# Editing a minibinder against a DinB family protein

The binder covers a surface of a DinB family protein where helices and neighbouring loops present a mix of hydrophobic and polar side chains.

Target sequence: MQIINASKEICGQLFHLCENLKRDEYSNCSSLLLGSSIGKHMRHIIEFFDILREGSEVGEINYDTRVRSGQIENDPLVAKDRLALIIAWLEELSVNKNLSLYLNFDQDSRAVKQVKSNLMRELAYNLEHAIHHMALIRIALNQQFPDVRVDANFGVAYSTIRYNKDQCAH

Starting binder, 72 residues: SKEEEELREKNDELREAILNGDEKEIEKVLAEMKEAAKKIPDPELRKALAKTLKVGEPDVIVNAVEPLLYGN

Here is the predicted structure of the unmutated complex.
């Protein structure tokens, strides 16, 4: 339950950012992002959540099947609409379920390895993955588009947020 | 690379200092990370790390360094 709420909060922060970025800001490539854009990092986050959303219906997750959509990468309104679908899906979740996670350690072979996982563990992975990209997005915003504001917790790990609240409650 | 591994280890130290609320350790580790980043051979990665370490708050920096090093 707490991980579902944290995932909804993160996706809501990303949704809000997509509402507040112009297309040319969203798709702007920069040296800070090693030649990529805020939109590319947003796409990475969204497509991982989408793979989980779609794969959870059949019980199988393979993040290597993501499409790398140019529309999500280059248009914040497309990204926003996809986040709305992800948020709607998260709002319907209530219970954990078992999943098979497919991994490809393609060094010498194309063998796909299958491991046991579950929905809450994959949400925790997606949340951590998203937070790391959000932190980099936030630094890029501060350097390039300082008038675009994000929540104080954007790109900050949940454990750090909890610690900061405890210090303030003293 | 060896330089990237050193910076990764320093980032782990930063994470622990943040969780412990140890502000003096945070400042020390950040200074050490700035010096370690100068040793990164890739000039584009070195510049990105320098900007990240200069501008960000510690609790944002700690999360931003990892995707830069892993090439997500």
């Amino acid at each position: 339950m707490q991980i579902i709420n944290a995932s909804k909060e993160i996706c809501g922060q990303l949704f809000h950012l997509c509402e507040n970025l112009k297309r040319d800001e969203y798709s702007n490539c920069s040296s800070l992002l090693l030649g990529s854009s805020i939109g590319k990092h947003m796409r990475h986050i969204i497509e991982f959540f989408d793979i989980l959303r779609e794969g959870s219906e059949v019980g199988e997750i393979n993040y290597d099947t993501r499409v790398r959509s140019g529309q999500i990468e280059n248009d914040p309104l497309v990204a926003k609409d996809r986040l709305a679908l992800i948020i709607a899906w998260l709002e319907e979740l209530s219970v954990n379920k078992n999943l098979s996670l497919y991994l490809n350690f393609d060094q010498d072979s194309r063998a796909v390895k299958q491991v046991k996982s579950n929905l809450m563990r994959e949400l925790a992975y997606n949340l951590e993955h998203a937070i790391h990209h959000m932190a980099l997005i936030r630094i890029a915003l501060n350097q390039q588009f300082p008038d675009v504001r994000v929540d104080a917790n954007f790109g900050v790990a949940y454990s750090t947020i909890r610690y900061n609240k405890d210090q303030c409650a003293h | 690379s060896k330089e990237e591994e050193e910076l990764r280890e320093k980032n782990d130290e930063l994470r622990e200092a943040i969780l412990n609320g140890d502000e003096k350790e945070i400042e020390k580790v950040l200074a050490e990370m700035k010096e370690a980043a100068k040793k990164i051979p890739d000039p584009e990665l070195r510049k990105a790390l320098a900007k990240t370490l200069k501008v960000g708050e510690p609790d944002v920096i700690v999360n931003a360094v990892e995707p830069l090093l892993y090439g997500n």

Structures and outcomes alike are computed predictions, with nothing measured in a lab. Each variant is built on and compared with the template, the best design so far. Residues belong to the binder unless marked as the target's.

## A64->Y

Q: Should A64->Y go into affinity maturation?

A: No; predicted binding falls sharply. A64, in helix 4, rests against target A135 and L136, whereas the variant cannot be placed confidently. Tyrosine probably needs more room than this spot offers.

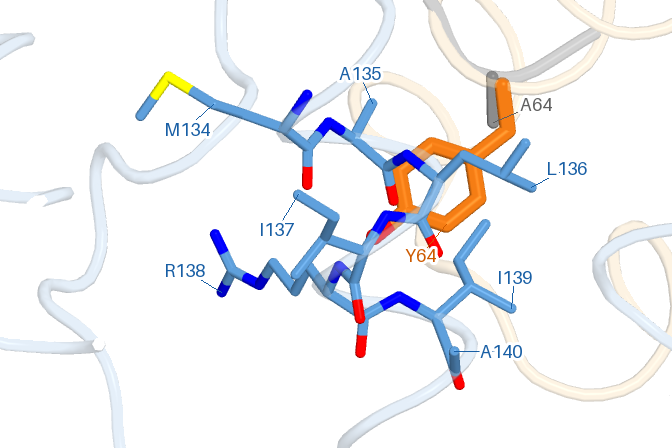
A64->Y overlaid on the earlier pose near target A135 and L136, with the old side chain gray, the new orange and target residues blue. Only one of the repeated predictions is pictured each time, with dashes for its possible hydrogen bonds; the description keeps to bonds found in a majority of the models.

## V55->L, E66->Q

Q: Are V55->L and E66->Q tolerated?

A: No, much predicted affinity is lost. Loop residue V55 grazes target Q143, and E66 in helix 4 hydrogen-bonds to target H132. The variant has no reliable pose, and neither edit can be blamed alone.

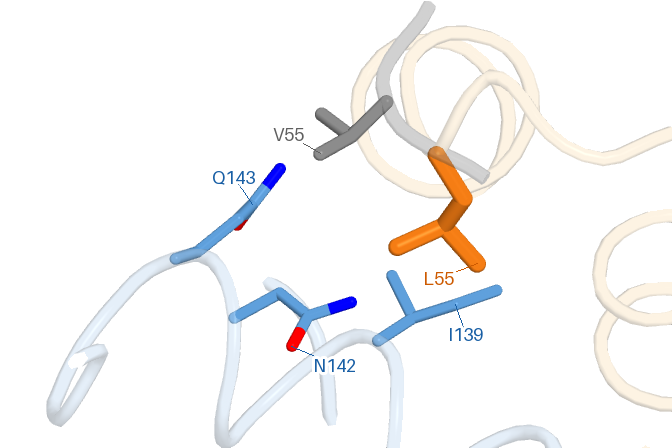
V55->L overlaid on the earlier pose near target I139, N142 and Q143.

## D12->E, K51->E, D59->G, P67->F

Q: Is the variant with D12->E, K51->E, D59->G and P67->F better, worse or the same?

A: Worse, by prediction. D12 has no stable target contact, but K51 meets target S31 and L32, D59 meets target V156 and T160, and P67 meets target H132 and L136. Charge reversal, side-chain removal or added bulk could each explain why the pose becomes uncertain.

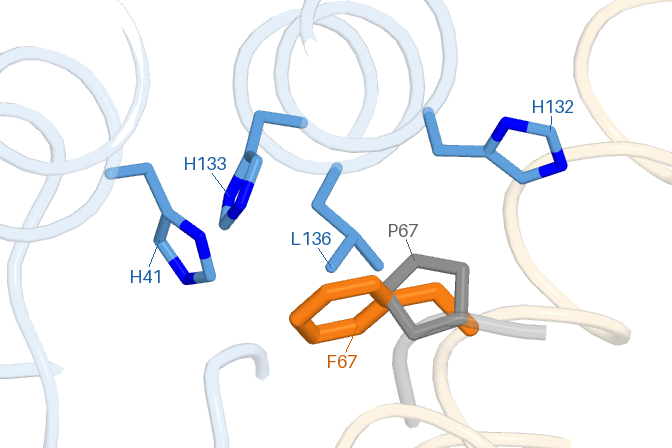
P67->F near target H132, H133 and L136.

## L19->F

Q: Plainly, does L19->F help or harm?

A: Neither, really, in predicted binding. Helix 1 loses its contact with target S159, and E66 its hydrogen bond to target H132, suggesting that neither is essential. The template keeps leucine.

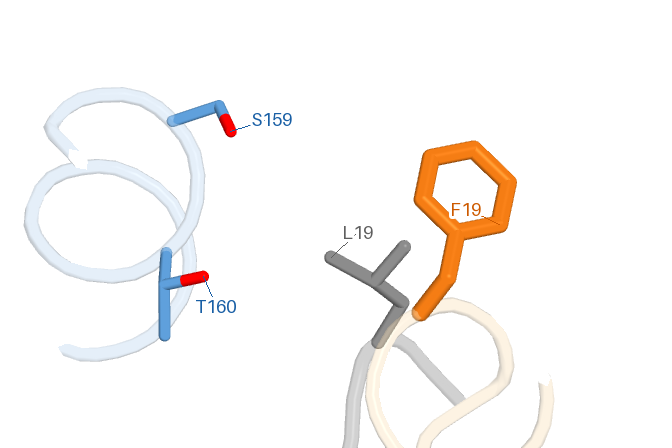
L19->F near target S159 and T160.

## G21->W

Q: Does G21->W belong in affinity maturation?

A: It is optional; predicted binding seems unaffected. The loop glycine only brushes target Y163, while tryptophan lies against it and forms a hydrogen bond. E57 also gains a salt bridge to target R138, though E66 loses its bond to target H132. New contacts need not mean a better design, and the template stays.

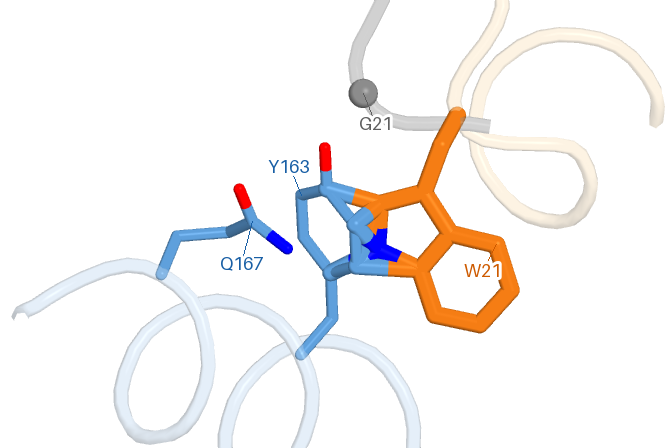
G21->W near target Y163 and Q167.

## V55->S, L68->W

Q: Can the binder take V55->S and L68->W without losing affinity?

A: No, modelled affinity drops steeply. V55 hardly reaches the target, while L68 in helix 4 nestles against target L34 and L136. The variant lacks a dependable pose. Tryptophan may crowd those leucines, but its effect is not isolated.

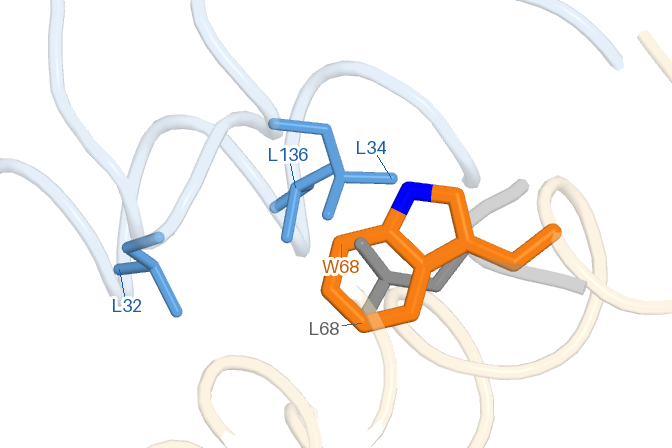
L68->W overlaid on the earlier pose near target L32, L34 and L136.

## K51->L

Q: Is K51->L better than the template, worse or the same?

A: Better, by prediction. In helix 3, leucine gives up lysine's hydrogen bond to target S31 but still touches target L32. V55 settles against target I139, and E66 loses its bond to target H132. An uncharged, oily side chain plausibly suits the target's leucine-rich loop. This becomes the template.

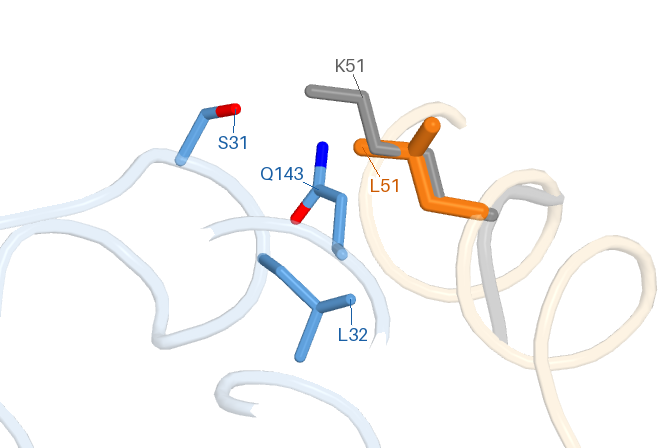
K51->L near target S31, L32 and Q143.

## V55->G

Q: Does V55->G help or harm binding?

A: It is predicted to help. Valine presses on target I139 and N142, which glycine only skims. T52 leaves target I139, while L45, K47 and E66 gain contacts with target L34, S31 and H132, respectively. A smaller, more flexible loop residue may let the helices seat differently. The template takes G55.

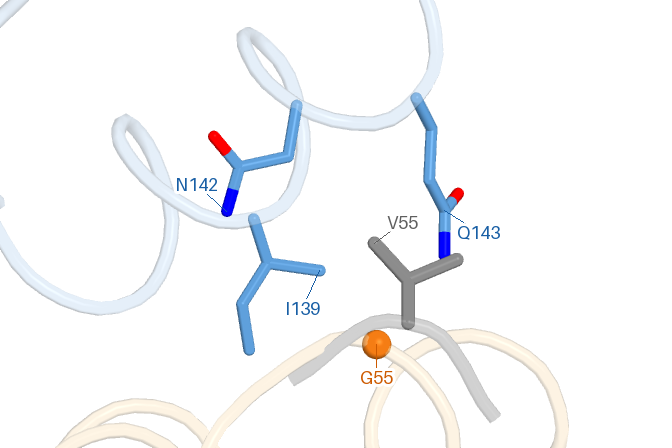
V55->G near target I139, N142 and Q143.

## A48->S, P67->L

Q: Should A48->S and P67->L go forward?

A: Yes; they boost predicted binding, and both join the template. In helix 3, serine keeps alanine's contacts with target L32 and L34 and adds a hydrogen bond to the backbone of target L32. In helix 4, leucine meets target H132, H133 and L136 as proline does, perhaps more snugly. Either edit could carry the gain.

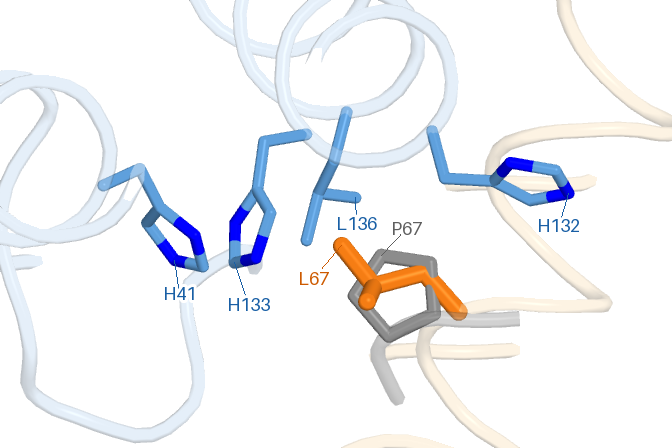
P67->L near target H132, H133 and L136.

## E44->M, E66->H

Q: Are E44->M and E66->H tolerated?

A: Yes, with predicted affinity about unchanged. Methionine in helix 3 leans on target L34, which glutamate scarcely reaches, and histidine keeps position 66 against target H132. The template stays as it is.

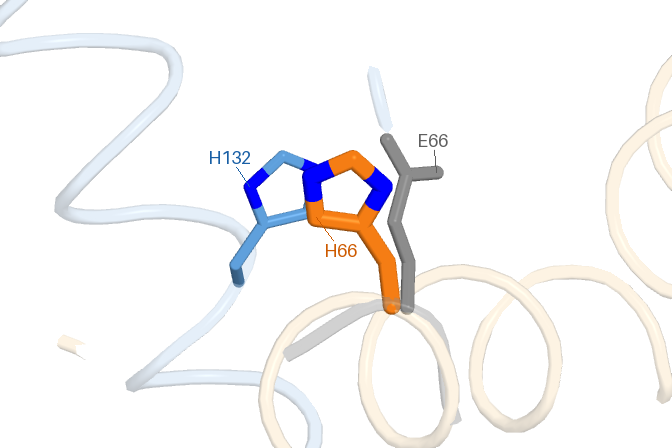
E66->H near target H132.

## L19->A, N63->A

Q: How does the variant with L19->A and N63->A compare with the template?

A: It is predicted to be far worse. Position 19 loses only glancing contacts. A63 still touches target H132 but cannot make asparagine's hydrogen bond to the backbone of target G155, and D59 slips off target V156. That missing bond is a likely cause, though the edits come together.

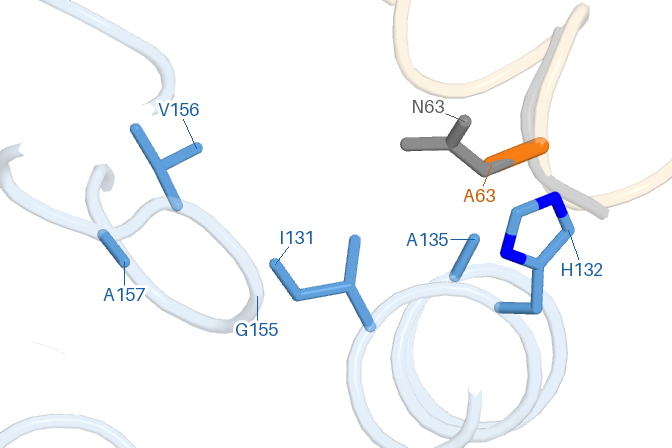
N63->A near target H132, G155 and V156.

## S48->L, G55->L

Q: Put plainly, do S48->L and G55->L help or harm?

A: They harm predicted binding greatly. L48 stays against target L32 and L34 but lacks serine's hydrogen bond. L55 contacts target I139 and Q143, replacing a backbone hydrogen bond that G55 makes to target N142 in this template. Both sites may prefer small residues.

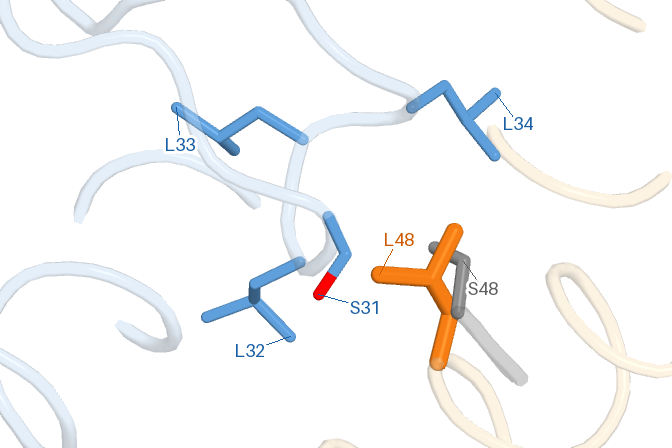
S48->L near target L32 and L34.

## I18->V

Q: Should I18->V enter affinity maturation?

A: It is optional; computed binding hardly moves. Both side chains merely graze target T160 and Y163 from helix 1, so trimming a carbon probably matters little. The template keeps I18.

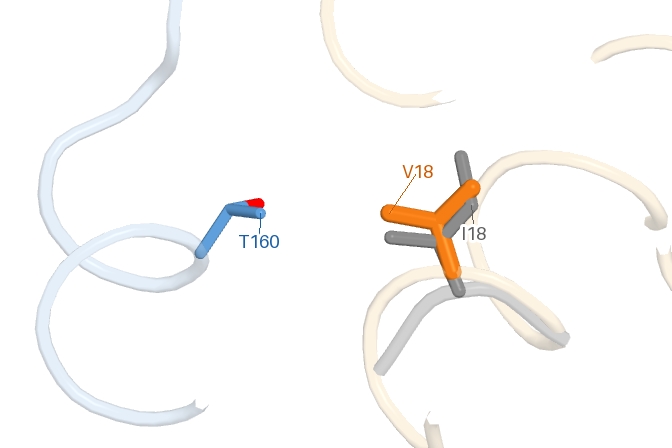
I18->V near target T160.

## I26->A, E44->M, D59->E, E66->H

Q: Are I26->A, E44->M, D59->E and E66->H tolerated together?

A: Yes, and predicted affinity even improves, so all four enter the template. Position 26, in helix 2, has no lasting target contact either way. M44 gains packing against target L34, E59 stays on target V156 and T160, and H66 stays on target H132. Since M44 and H66 are neutral as a pair, the gain may need A26 or E59, but the contacts do not explain it.

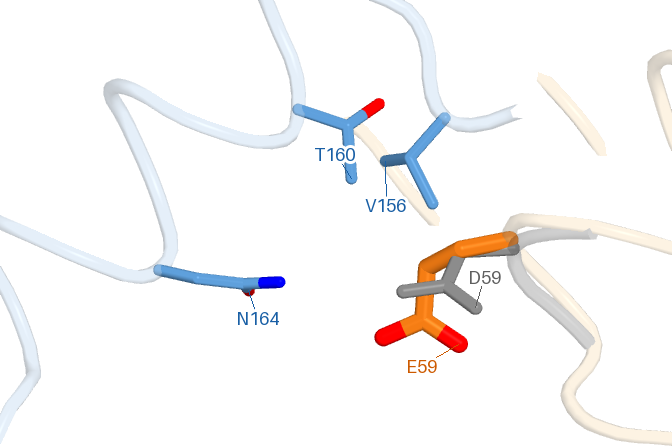
D59->E near target V156, T160 and N164.

## N63->G, L67->S

Q: Do N63->G and L67->S leave binding better, worse or the same?

A: Much worse, by prediction. Glycine loses the hydrogen bond to target G155 and the packing against target I131, while serine no longer reaches target H133. A new hydrogen bond from H66 to target H132 does not compensate. Suspicion again falls on losing N63, again without isolating it.

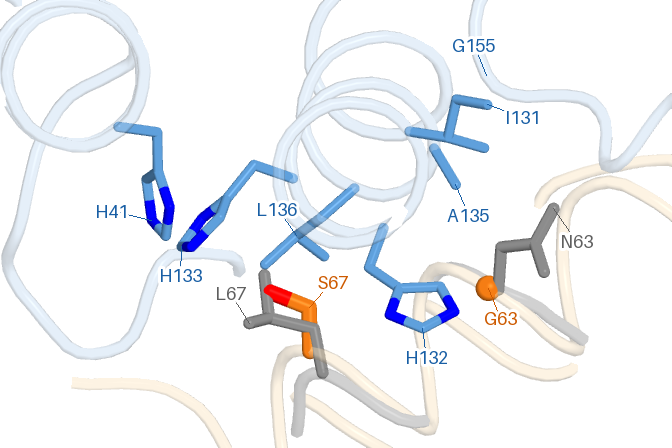
L67->S and N63->G near target I131, H132, H133 and G155.

## A64->F

Q: Does A64->F help or harm?

A: It severely harms predicted binding. Alanine's fit against target A135 and L136 gives way to an uncertain pose. As with tyrosine, the ring seems too large, and the template keeps A64.

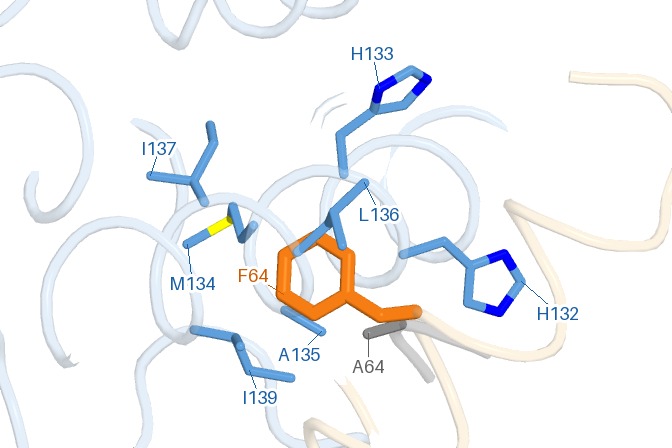
A64->F overlaid on the earlier pose near target A135 and L136.

## The resulting design

The best design carries I26->A, E44->M, A48->S, K51->L, V55->G, D59->E, E66->H and P67->L. Its interface is confidently modelled, and its predicted binding is far better than the start's.

Final sequence: SKEEEELREKNDELREAILNGDEKEAEKVLAEMKEAAKKIPDPMLRKSLALTLKGGEPEVIVNAVHLLLYGN

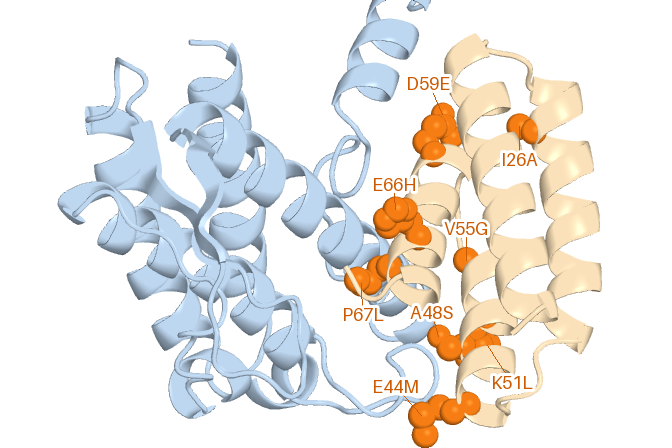
The final complex, with the target pale blue, the binder pale orange and changed side chains as orange spheres.

## What this target wants

The predictions favor close packing of binder helix 4 against the helix bearing target H132, A135, L136 and I139, using aliphatic V60, L67 and L68 and a tiny A64. N63 supplies an amide for the backbone of target G155, and E59 lies against target V156 and T160.

On helix 3, they favor hydrophobic L51 against target L32, with small, hydrogen-bonding S48 alongside and glycine at loop position 55. Positions 18, 19, 21, 44 and 66 appear more forgiving.

The clearest thing to avoid is an aromatic ring at 64. Combined edits also argue, less directly, against removing N63's amide, putting leucine at 48 or 55, or placing tryptophan at 68.